Designing a nanobody against H-NS/StpA-binding protein 2

The target is H-NS/StpA-binding protein 2 from Edwardsiella.

Target sequence: MSTIEFLHKFRKVNNSESLEKLFDHLNYSLHDEKEIINMYRAADHRRAELVSGGQLFDLGCVPKEIWHYVV

Starting nanobody, numbered sequentially along the chain: QVQLVESGGGLVQAGGSLRLSCAASERTFRFRAMGWFRQAPGKEREFVAAIGWDGDTTDYADSVKGRFTISRDNNKNTISLQMNSLKPEDTAVYYCAASKFTLVLRGEGSYSHWGQGTQVTVSS

Structure prediction before any mutation:
Amino acid sequence: MSTIEFLHKFRKVNNSESLEKLFDHLNYSLHDEKEIINMYRAADHRRAELVSGGQLFDLGCVPKEIWHYVV
Amino acid sequence: QVQLVESGGGLVQAGGSLRLSCAASERTFRFRAMGWFRQAPGKEREFVAAIGWDGDTTDYADSVKGRFTISRDNNKNTISLQMNSLKPEDTAVYYCAASKFTLVLRGEGSYSHWGQGTQVTVSS
Repeated sequence: MSTIEFLHKFRKVNNSESLEKLFDHLNYSLHDEKEIINMYRAADHRRAELVSGGQLFDLGCVPKEIWHYVV
Repeated sequence: QVQLVESGGGLVQAGGSLRLSCAASERTFRFRAMGWFRQAPGKEREFVAAIGWDGDTTDYADSVKGRFTISRDNNKNTISLQMNSLKPEDTAVYYCAASKFTLVLRGEGSYSHWGQGTQVTVSS
């Protein structure tokens, strides 16, 4: 599963609590390192979208200043 | 609790070399960027170097570029900093840090876990 495919999964939830539950489930269940890093990239991207009021960004297009607000 | 433990600090003469190591207590950092920061007395903590999860993406502060090399051994859950051509201005406490993110970023606010630091002293 690619980064964009994981991002589509994460975009089905709209708050940090639900996002982190889905992340924890995937982090526990995935075993392939390539899929795990793709999932981590997508999760970080979705965390940035949620702190930006739910604004969607294309992959690689999150403004650098947004990362200061992700906890 | 997750811990980062630095080692390899010490006293070295100018022009000399030193290798720092940082061991992570858990594998949870395997897919995170890792970095080195340093703080000299009376100065703010500053970025030194960072490395991505696979060891391929690196970033260095201008003041250390060409002299320092960051590396990563995921089998041992360690990162290392090879410091060559050391200068007195490299004297500082060096900190290992783990990023919140997969991205290689310079801002210390991007790093969630920090080691206790190891002293590096470069004499003239």

Every structure and outcome here comes from computed predictions, not from measurements of binding.

1. Is predicted binding diminished when the nanobody carries Phe31His and Thr102Asn? Yes, greatly. Phe31, in the binder's CDR1 loop, lies against target Glu33, Ile36, Ile37 and Tyr40, while Thr102, in CDR3, touches target Ile37, Tyr40 and Arg41 and hydrogen-bonds through its backbone to Asp44. The variant cannot be placed reliably on the target. More polar side chains may suit this partly hydrophobic surface poorly, though neither replacement can be blamed alone.

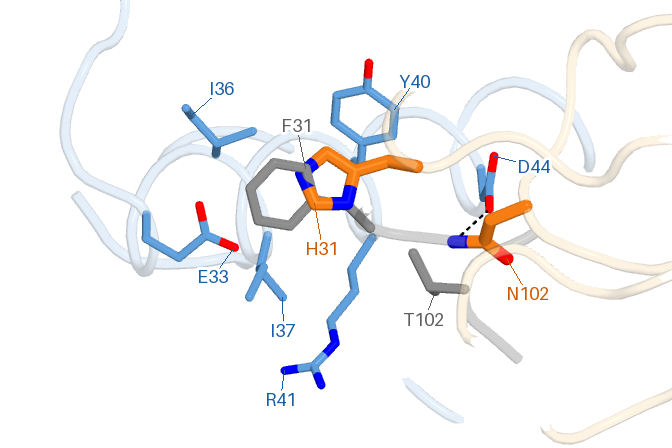
Phe31His and Thr102Asn near target Ile37, Tyr40 and Asp44, with old side chains gray, new ones orange and target residues blue. The close-ups each come from a single predicted structure, whose polar contacts are dashed; the discussion ignores those that don't recur across predictions.

2. Does binding rise after Phe31Val and Arg32Tyr in CDR1? No, it is predicted to fall sharply. Binder Arg32 starts out resting on target Tyr40 and forming a salt bridge with Asp44, close to the like charge of Arg47. Tyrosine cannot make that bridge, and valine offers less surface than phenylalanine. Either could matter, but the new contacts are too uncertain to tell.

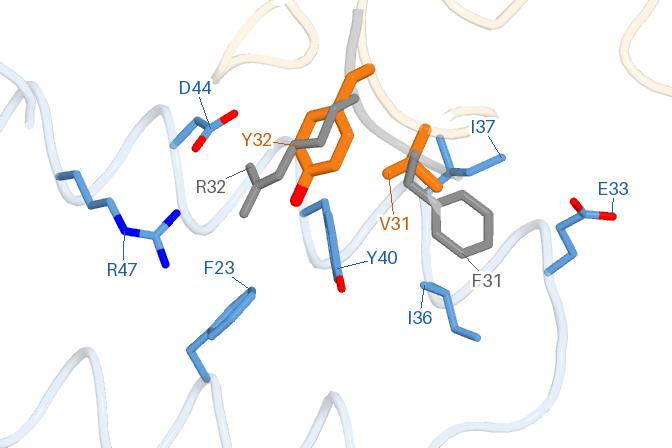
Phe31Val and Arg32Tyr near target Ile36, Tyr40, Asp44 and Arg47.

3. Would Trp53Ser in CDR2 tighten or loosen the modelled grip? Loosen it. The binder's tryptophan leans on target Ile37, and with serine no dependable binding arrangement emerges. A small polar side chain probably cannot cover the isoleucine as a broad ring does.

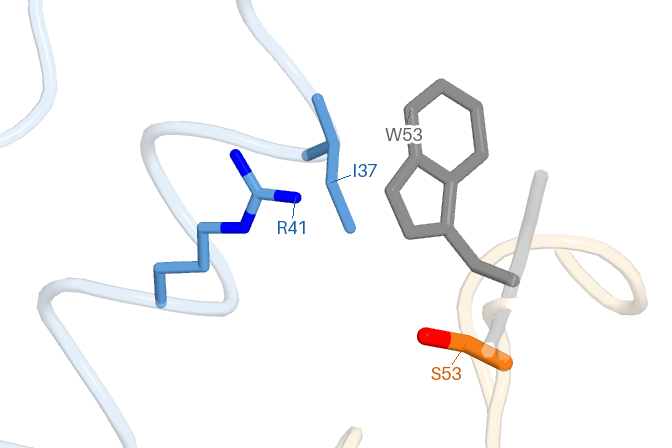
Trp53Ser beside target Ile37 and Arg41.

4. Is the design with Phe101Met and Thr102Ser in CDR3 expected to bind worse? No, better. Methionine keeps the ring's contacts with target Asp44, Trp67 and Val70 and also reaches Arg47. Serine gives up threonine's packing but adds a second hydrogen bond to target Asp44. The nanobody shifts, and its Arg27 now bonds to the target backbone at Asn27, Tyr28 and Leu30. Any of these changes may help, and both replacements are carried forward.

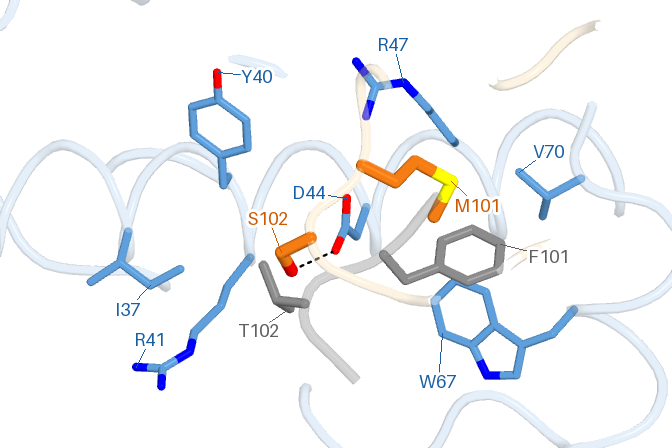
Phe101Met and Thr102Ser among target Asp44, Arg47, Trp67 and Val70.

5. Does Phe31Leu diminish predicted binding relative to this new best design so far? Yes, severely. Leucine is still hydrophobic, yet the binder's fit against target Glu33, Ile36, Ile37 and Tyr40 gives way to an uncertain placement. This single replacement suggests that the helical patch needs phenylalanine's size and flat shape as well as its oiliness.

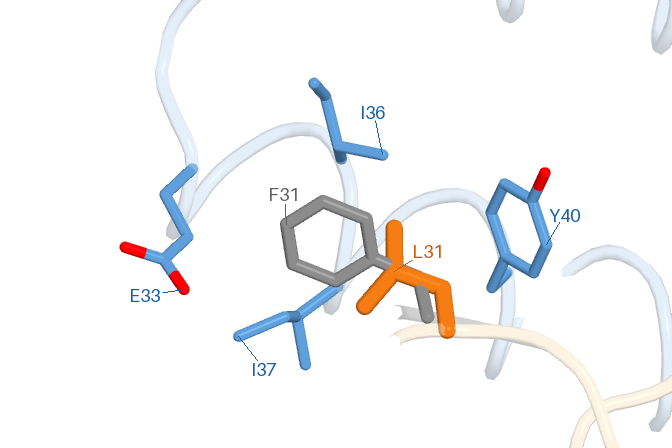
Phe31Leu facing target Glu33, Ile36, Ile37 and Tyr40.

6. Does computed binding rise after Leu103Ile in CDR3? Yes, it rises. Leucine touches target Asp44 and Trp67, whereas isoleucine touches only Trp67, and binder Lys100 gains contact with target Arg47. Branching closer to the backbone may settle the loop more favorably. Ile103 joins the best design so far.

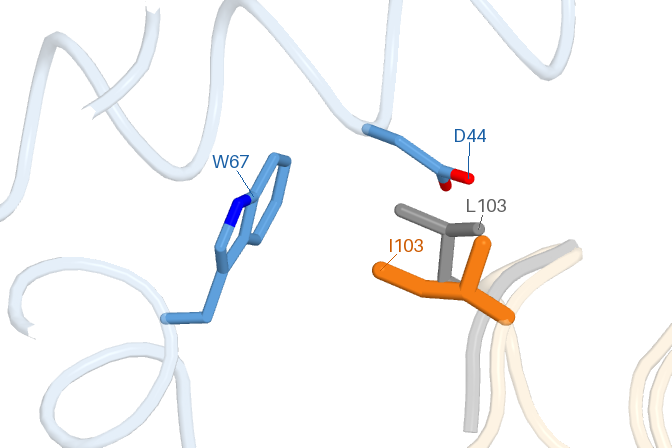
Leu103Ile beside target Asp44 and Trp67.

7. Would Arg32Met with Ile103Ser tighten or loosen the predicted hold? Loosen it considerably. By now binder Arg32 rests on target Tyr40 without its earlier salt bridge, and binder Ile103 lies against target Trp67. The variant has no trustworthy modelled position. Losing hydrophobic cover on the tryptophan is a plausible cost, but it cannot be separated from losing the arginine.

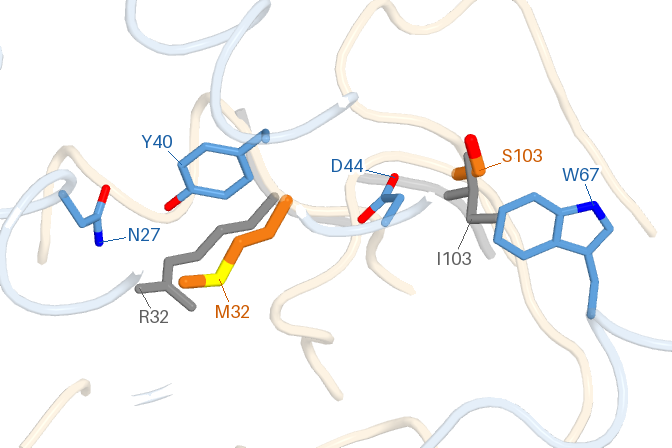
Arg32Met and Ile103Ser with target Tyr40, Asp44 and Trp67.

8. Is the Arg27Lys and Trp53Phe variant going to bind worse? Yes, far worse in the prediction. Phenylalanine preserves the contact with target Ile37, but lysine keeps none of arginine's bonds to the target backbone. Binder Thr28 also loses hydrogen bonds to target Asn27 and Tyr40. Arginine's forked tip can reach several carbonyl oxygens at once, which may anchor CDR1, although the paired change prevents a firm conclusion.

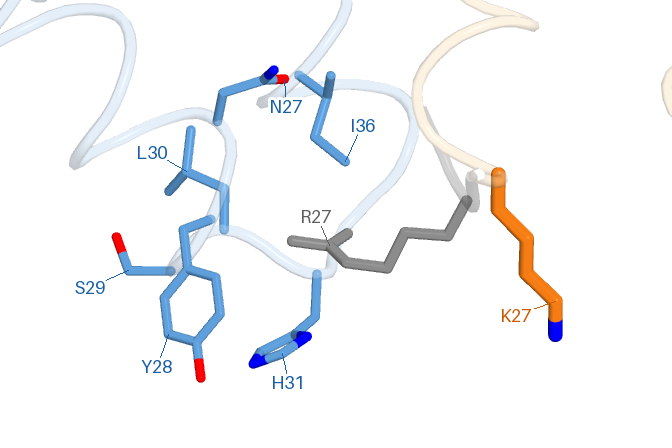
Arg27Lys near target Asn27, Tyr28 and Leu30.

9. Is modelled binding diminished by Arg32Phe? Yes, by a wide margin. A ring might seem a natural partner for target Tyr40, where the binder's arginine rests, but no reliable complex results. The position seems to need arginine's reach or its flat, charged tip.

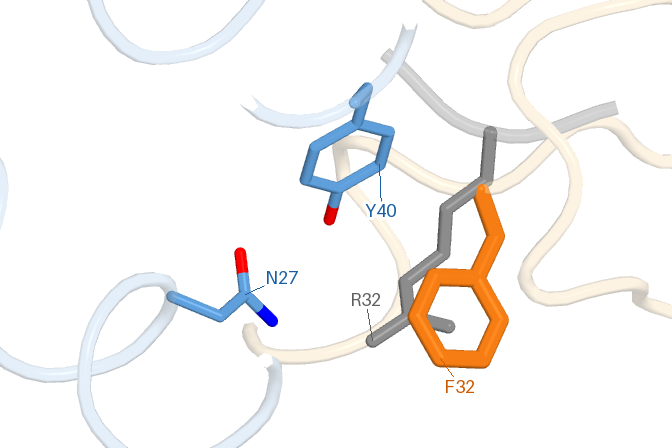
Arg32Phe beside target Asn27 and Tyr40.

10. Does expected binding rise with Arg27Leu and Ser102His? No, it falls steeply. Histidine retains both hydrogen bonds to target Asp44 and trades the contact serine now makes with Tyr40 for Ile37, Arg41 and Asp44. Leucine's side chain cannot hydrogen-bond, and the links to the target backbone vanish. Binder Thr28, Met101 and Leu105 also lose contacts with target Tyr40, Arg47 and Val70, respectively. The missing anchor, the added bulk or both may be responsible.

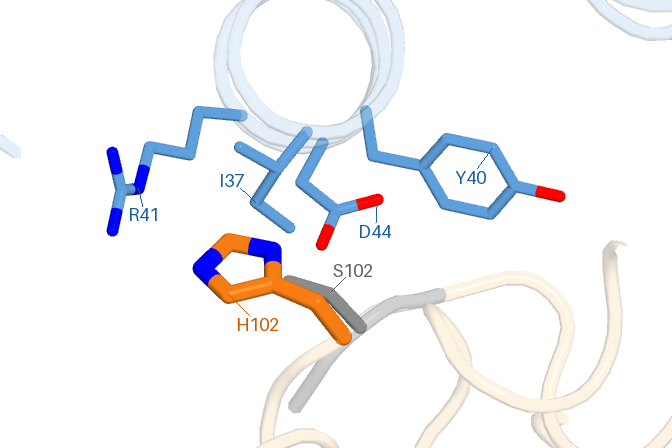
Ser102His among target Ile37, Tyr40, Arg41 and Asp44.

11. Would Met101Arg and Ser110Tyr in CDR3 tighten or loosen the computed grip? Loosen it greatly. Arginine gains a salt bridge to target Asp44 and a bond to the Val70 backbone but drops methionine's contact with Arg47. Tyrosine lies against target Val70 and Val71, replacing a backbone hydrogen bond to Val71. Binder Lys100 leaves target Arg47 for Glu20 and Phe23, and binder Arg32 leaves target Tyr40. The new contacts apparently fail to repay the lost ones.

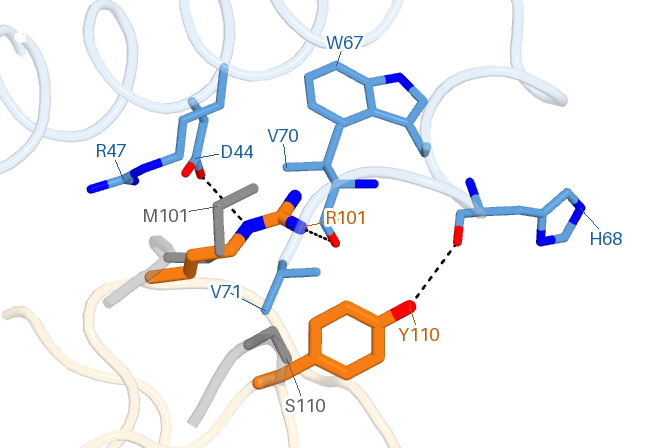
Met101Arg and Ser110Tyr near target Asp44, Arg47, Val70 and Val71.

12. Is a design with Phe31Trp and Trp53Tyr predicted to bind worse? Yes, worse. Both new rings touch the same target residues as the old ones, and binder Tyr53 even adds a hydrogen bond to target Arg41. The contacts do not explain the decline.

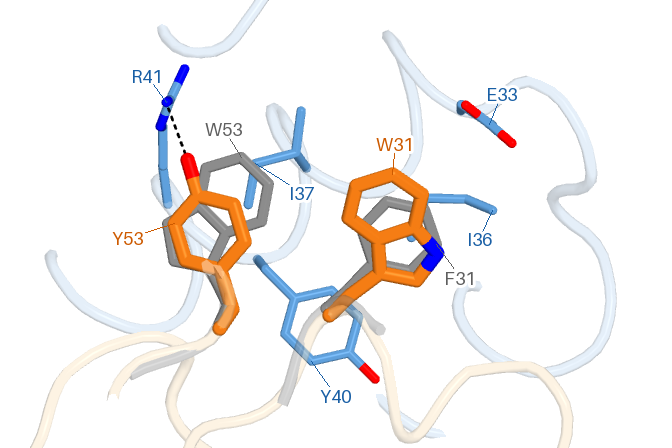
Phe31Trp and Trp53Tyr around target Ile36, Ile37, Tyr40 and Arg41.

13. Is predicted binding diminished by Arg30Lys in CDR1 and Lys100Arg in CDR3? No, it is enhanced. Binder Lys30 keeps the salt bridge to target Glu33 and adds packing against it. Binder Arg100 retains the backbone hydrogen bond to target Arg47 and, in place of packing there, forms a salt bridge with Glu20 and touches Phe23. Together these gains seem to outweigh the nearby positive charge of Arg47. Both replacements enter the best design so far.

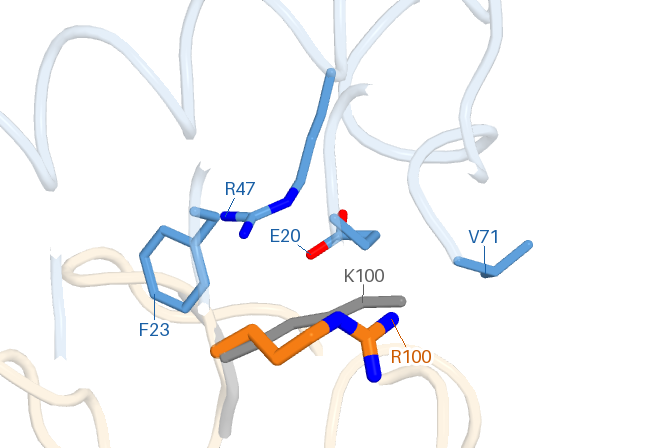
Lys100Arg among target Glu20, Phe23 and Arg47.

14. Does modelled binding rise after Phe31Met and Arg32Lys? No, it drops a long way. Methionine touches the same four target residues as phenylalanine, and lysine stays on target Tyr40 while adding a hydrogen bond. Elsewhere, binder Thr28 and Arg100 lose bonds to target Asn27 and Arg47, and binder Leu105 leaves target Trp67. Changes in CDR1 may thus disturb the seating of CDR3.

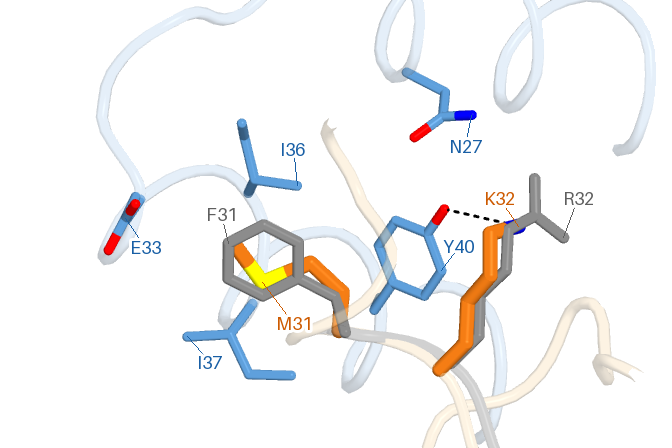
Phe31Met and Arg32Lys near target Asn27, Ile36, Ile37 and Tyr40.

15. Would Met101Phe, restoring the starting residue, tighten or loosen the predicted grip? Neither, likely. The ring touches target Asp44, Arg47 and Val70 but lacks methionine's contact with Trp67. Either hydrophobic residue seems acceptable, hinting that serine mattered more in design 4, although the surroundings have since changed. The binder keeps Met101.

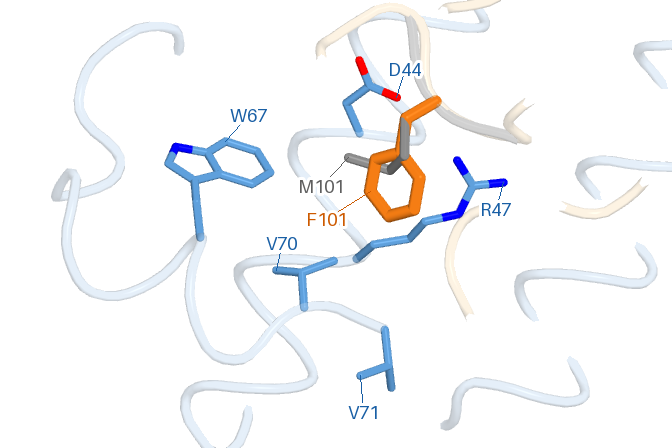
Met101Phe among target Asp44, Arg47, Trp67 and Val70.

16. Is the Arg32Gln variant expected to bind worse? Yes, worse. Glutamine stays against target Tyr40 and adds a hydrogen bond to it, but binder Thr28 loses its bond to target Asn27. The same exchange accompanies lysine in design 14, so arginine may help hold the neighboring part of CDR1 in place.

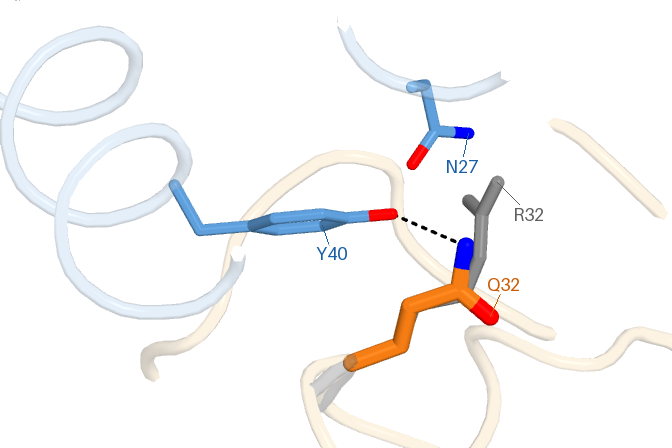
Arg32Gln beside target Asn27 and Tyr40.

17. Do Arg27Phe and Arg100Ser diminish computed binding? Yes, heavily. Phenylalanine only grazes target Asn27, Leu30 and Ile36, without arginine's bonds to the backbone, and binder Thr28 loses both its hydrogen bonds. Serine retains contact with target Phe23 and the backbone bond to Arg47 but loses the Glu20 salt bridge. Polar links disappear from both loops, and either loss could contribute.

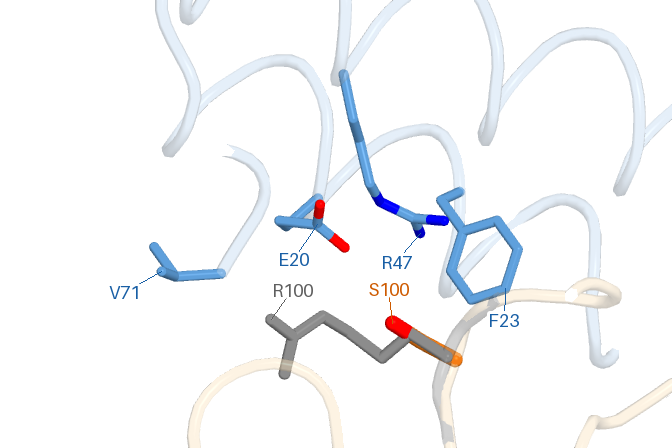
Arg100Ser near target Glu20, Phe23 and Arg47.

18. Does predicted binding rise after Arg100Tyr alone? No, it falls sharply. Tyrosine keeps the backbone bond to target Arg47, lies against that residue and hydrogen-bonds to the target backbone at Val71. However, it gives up target Glu20 and Phe23, suggesting that those contacts are worth more than relief from the like charge of Arg47.

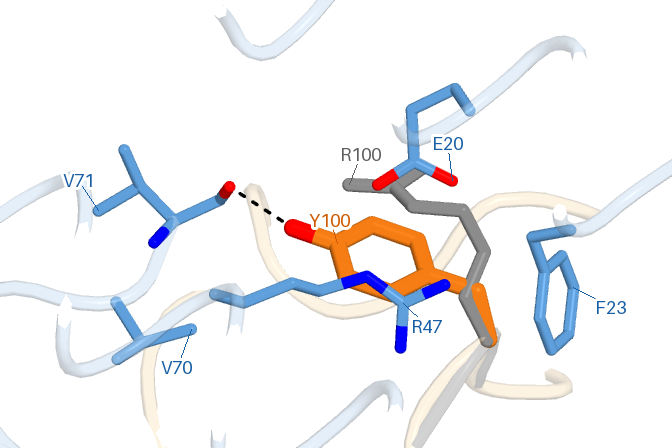
Arg100Tyr with target Glu20, Phe23, Arg47 and Val71.

The best design overall is design 13, which carries Arg30Lys, Lys100Arg, Phe101Met, Thr102Ser and Leu103Ile. It is predicted to bind far better than the starting nanobody, and its interface is modelled with confidence.

Final sequence: QVQLVESGGGLVQAGGSLRLSCAASERTFKFRAMGWFRQAPGKEREFVAAIGWDGDTTDYADSVKGRFTISRDNNKNTISLQMNSLKPEDTAVYYCAASRMSIVLRGEGSYSHWGQGTQVTVSS

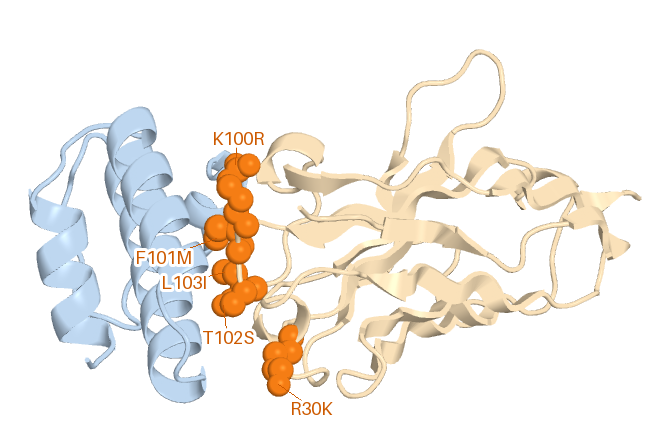
The whole final complex, with the target pale blue, the binder pale orange and side chains that differ from the start as orange spheres.

In CDR1, the predictions favor Phe31 against the target helix around Ile36, Ile37 and Tyr40, with binder Arg32 also resting on that tyrosine. They favor hydrogen bonds from binder Arg27 to the target backbone and from binder Thr28 to target Asn27 and Tyr40, along with a positive residue at binder position 30 facing target Glu33. In CDR2, they favor the large ring of Trp53 over target Ile37.

In CDR3, they favor Arg100 reaching target Glu20 and Phe23, methionine or phenylalanine at 101 beside target Val70, and a small Ser102 bonding to target Asp44. The binder's hydrophobic Ile103 and Leu105 cover target Trp67.

The clearest things to avoid, each predicted to weaken binding alone, are leucine at binder position 31, phenylalanine or glutamine at 32, serine at 53 and tyrosine at 100. Replacing Arg27 also looks costly, though it is only tested in pairs. Above all, the predictions tend to disfavor a new hydrogen bond or salt bridge that comes at the expense of established contacts elsewhere.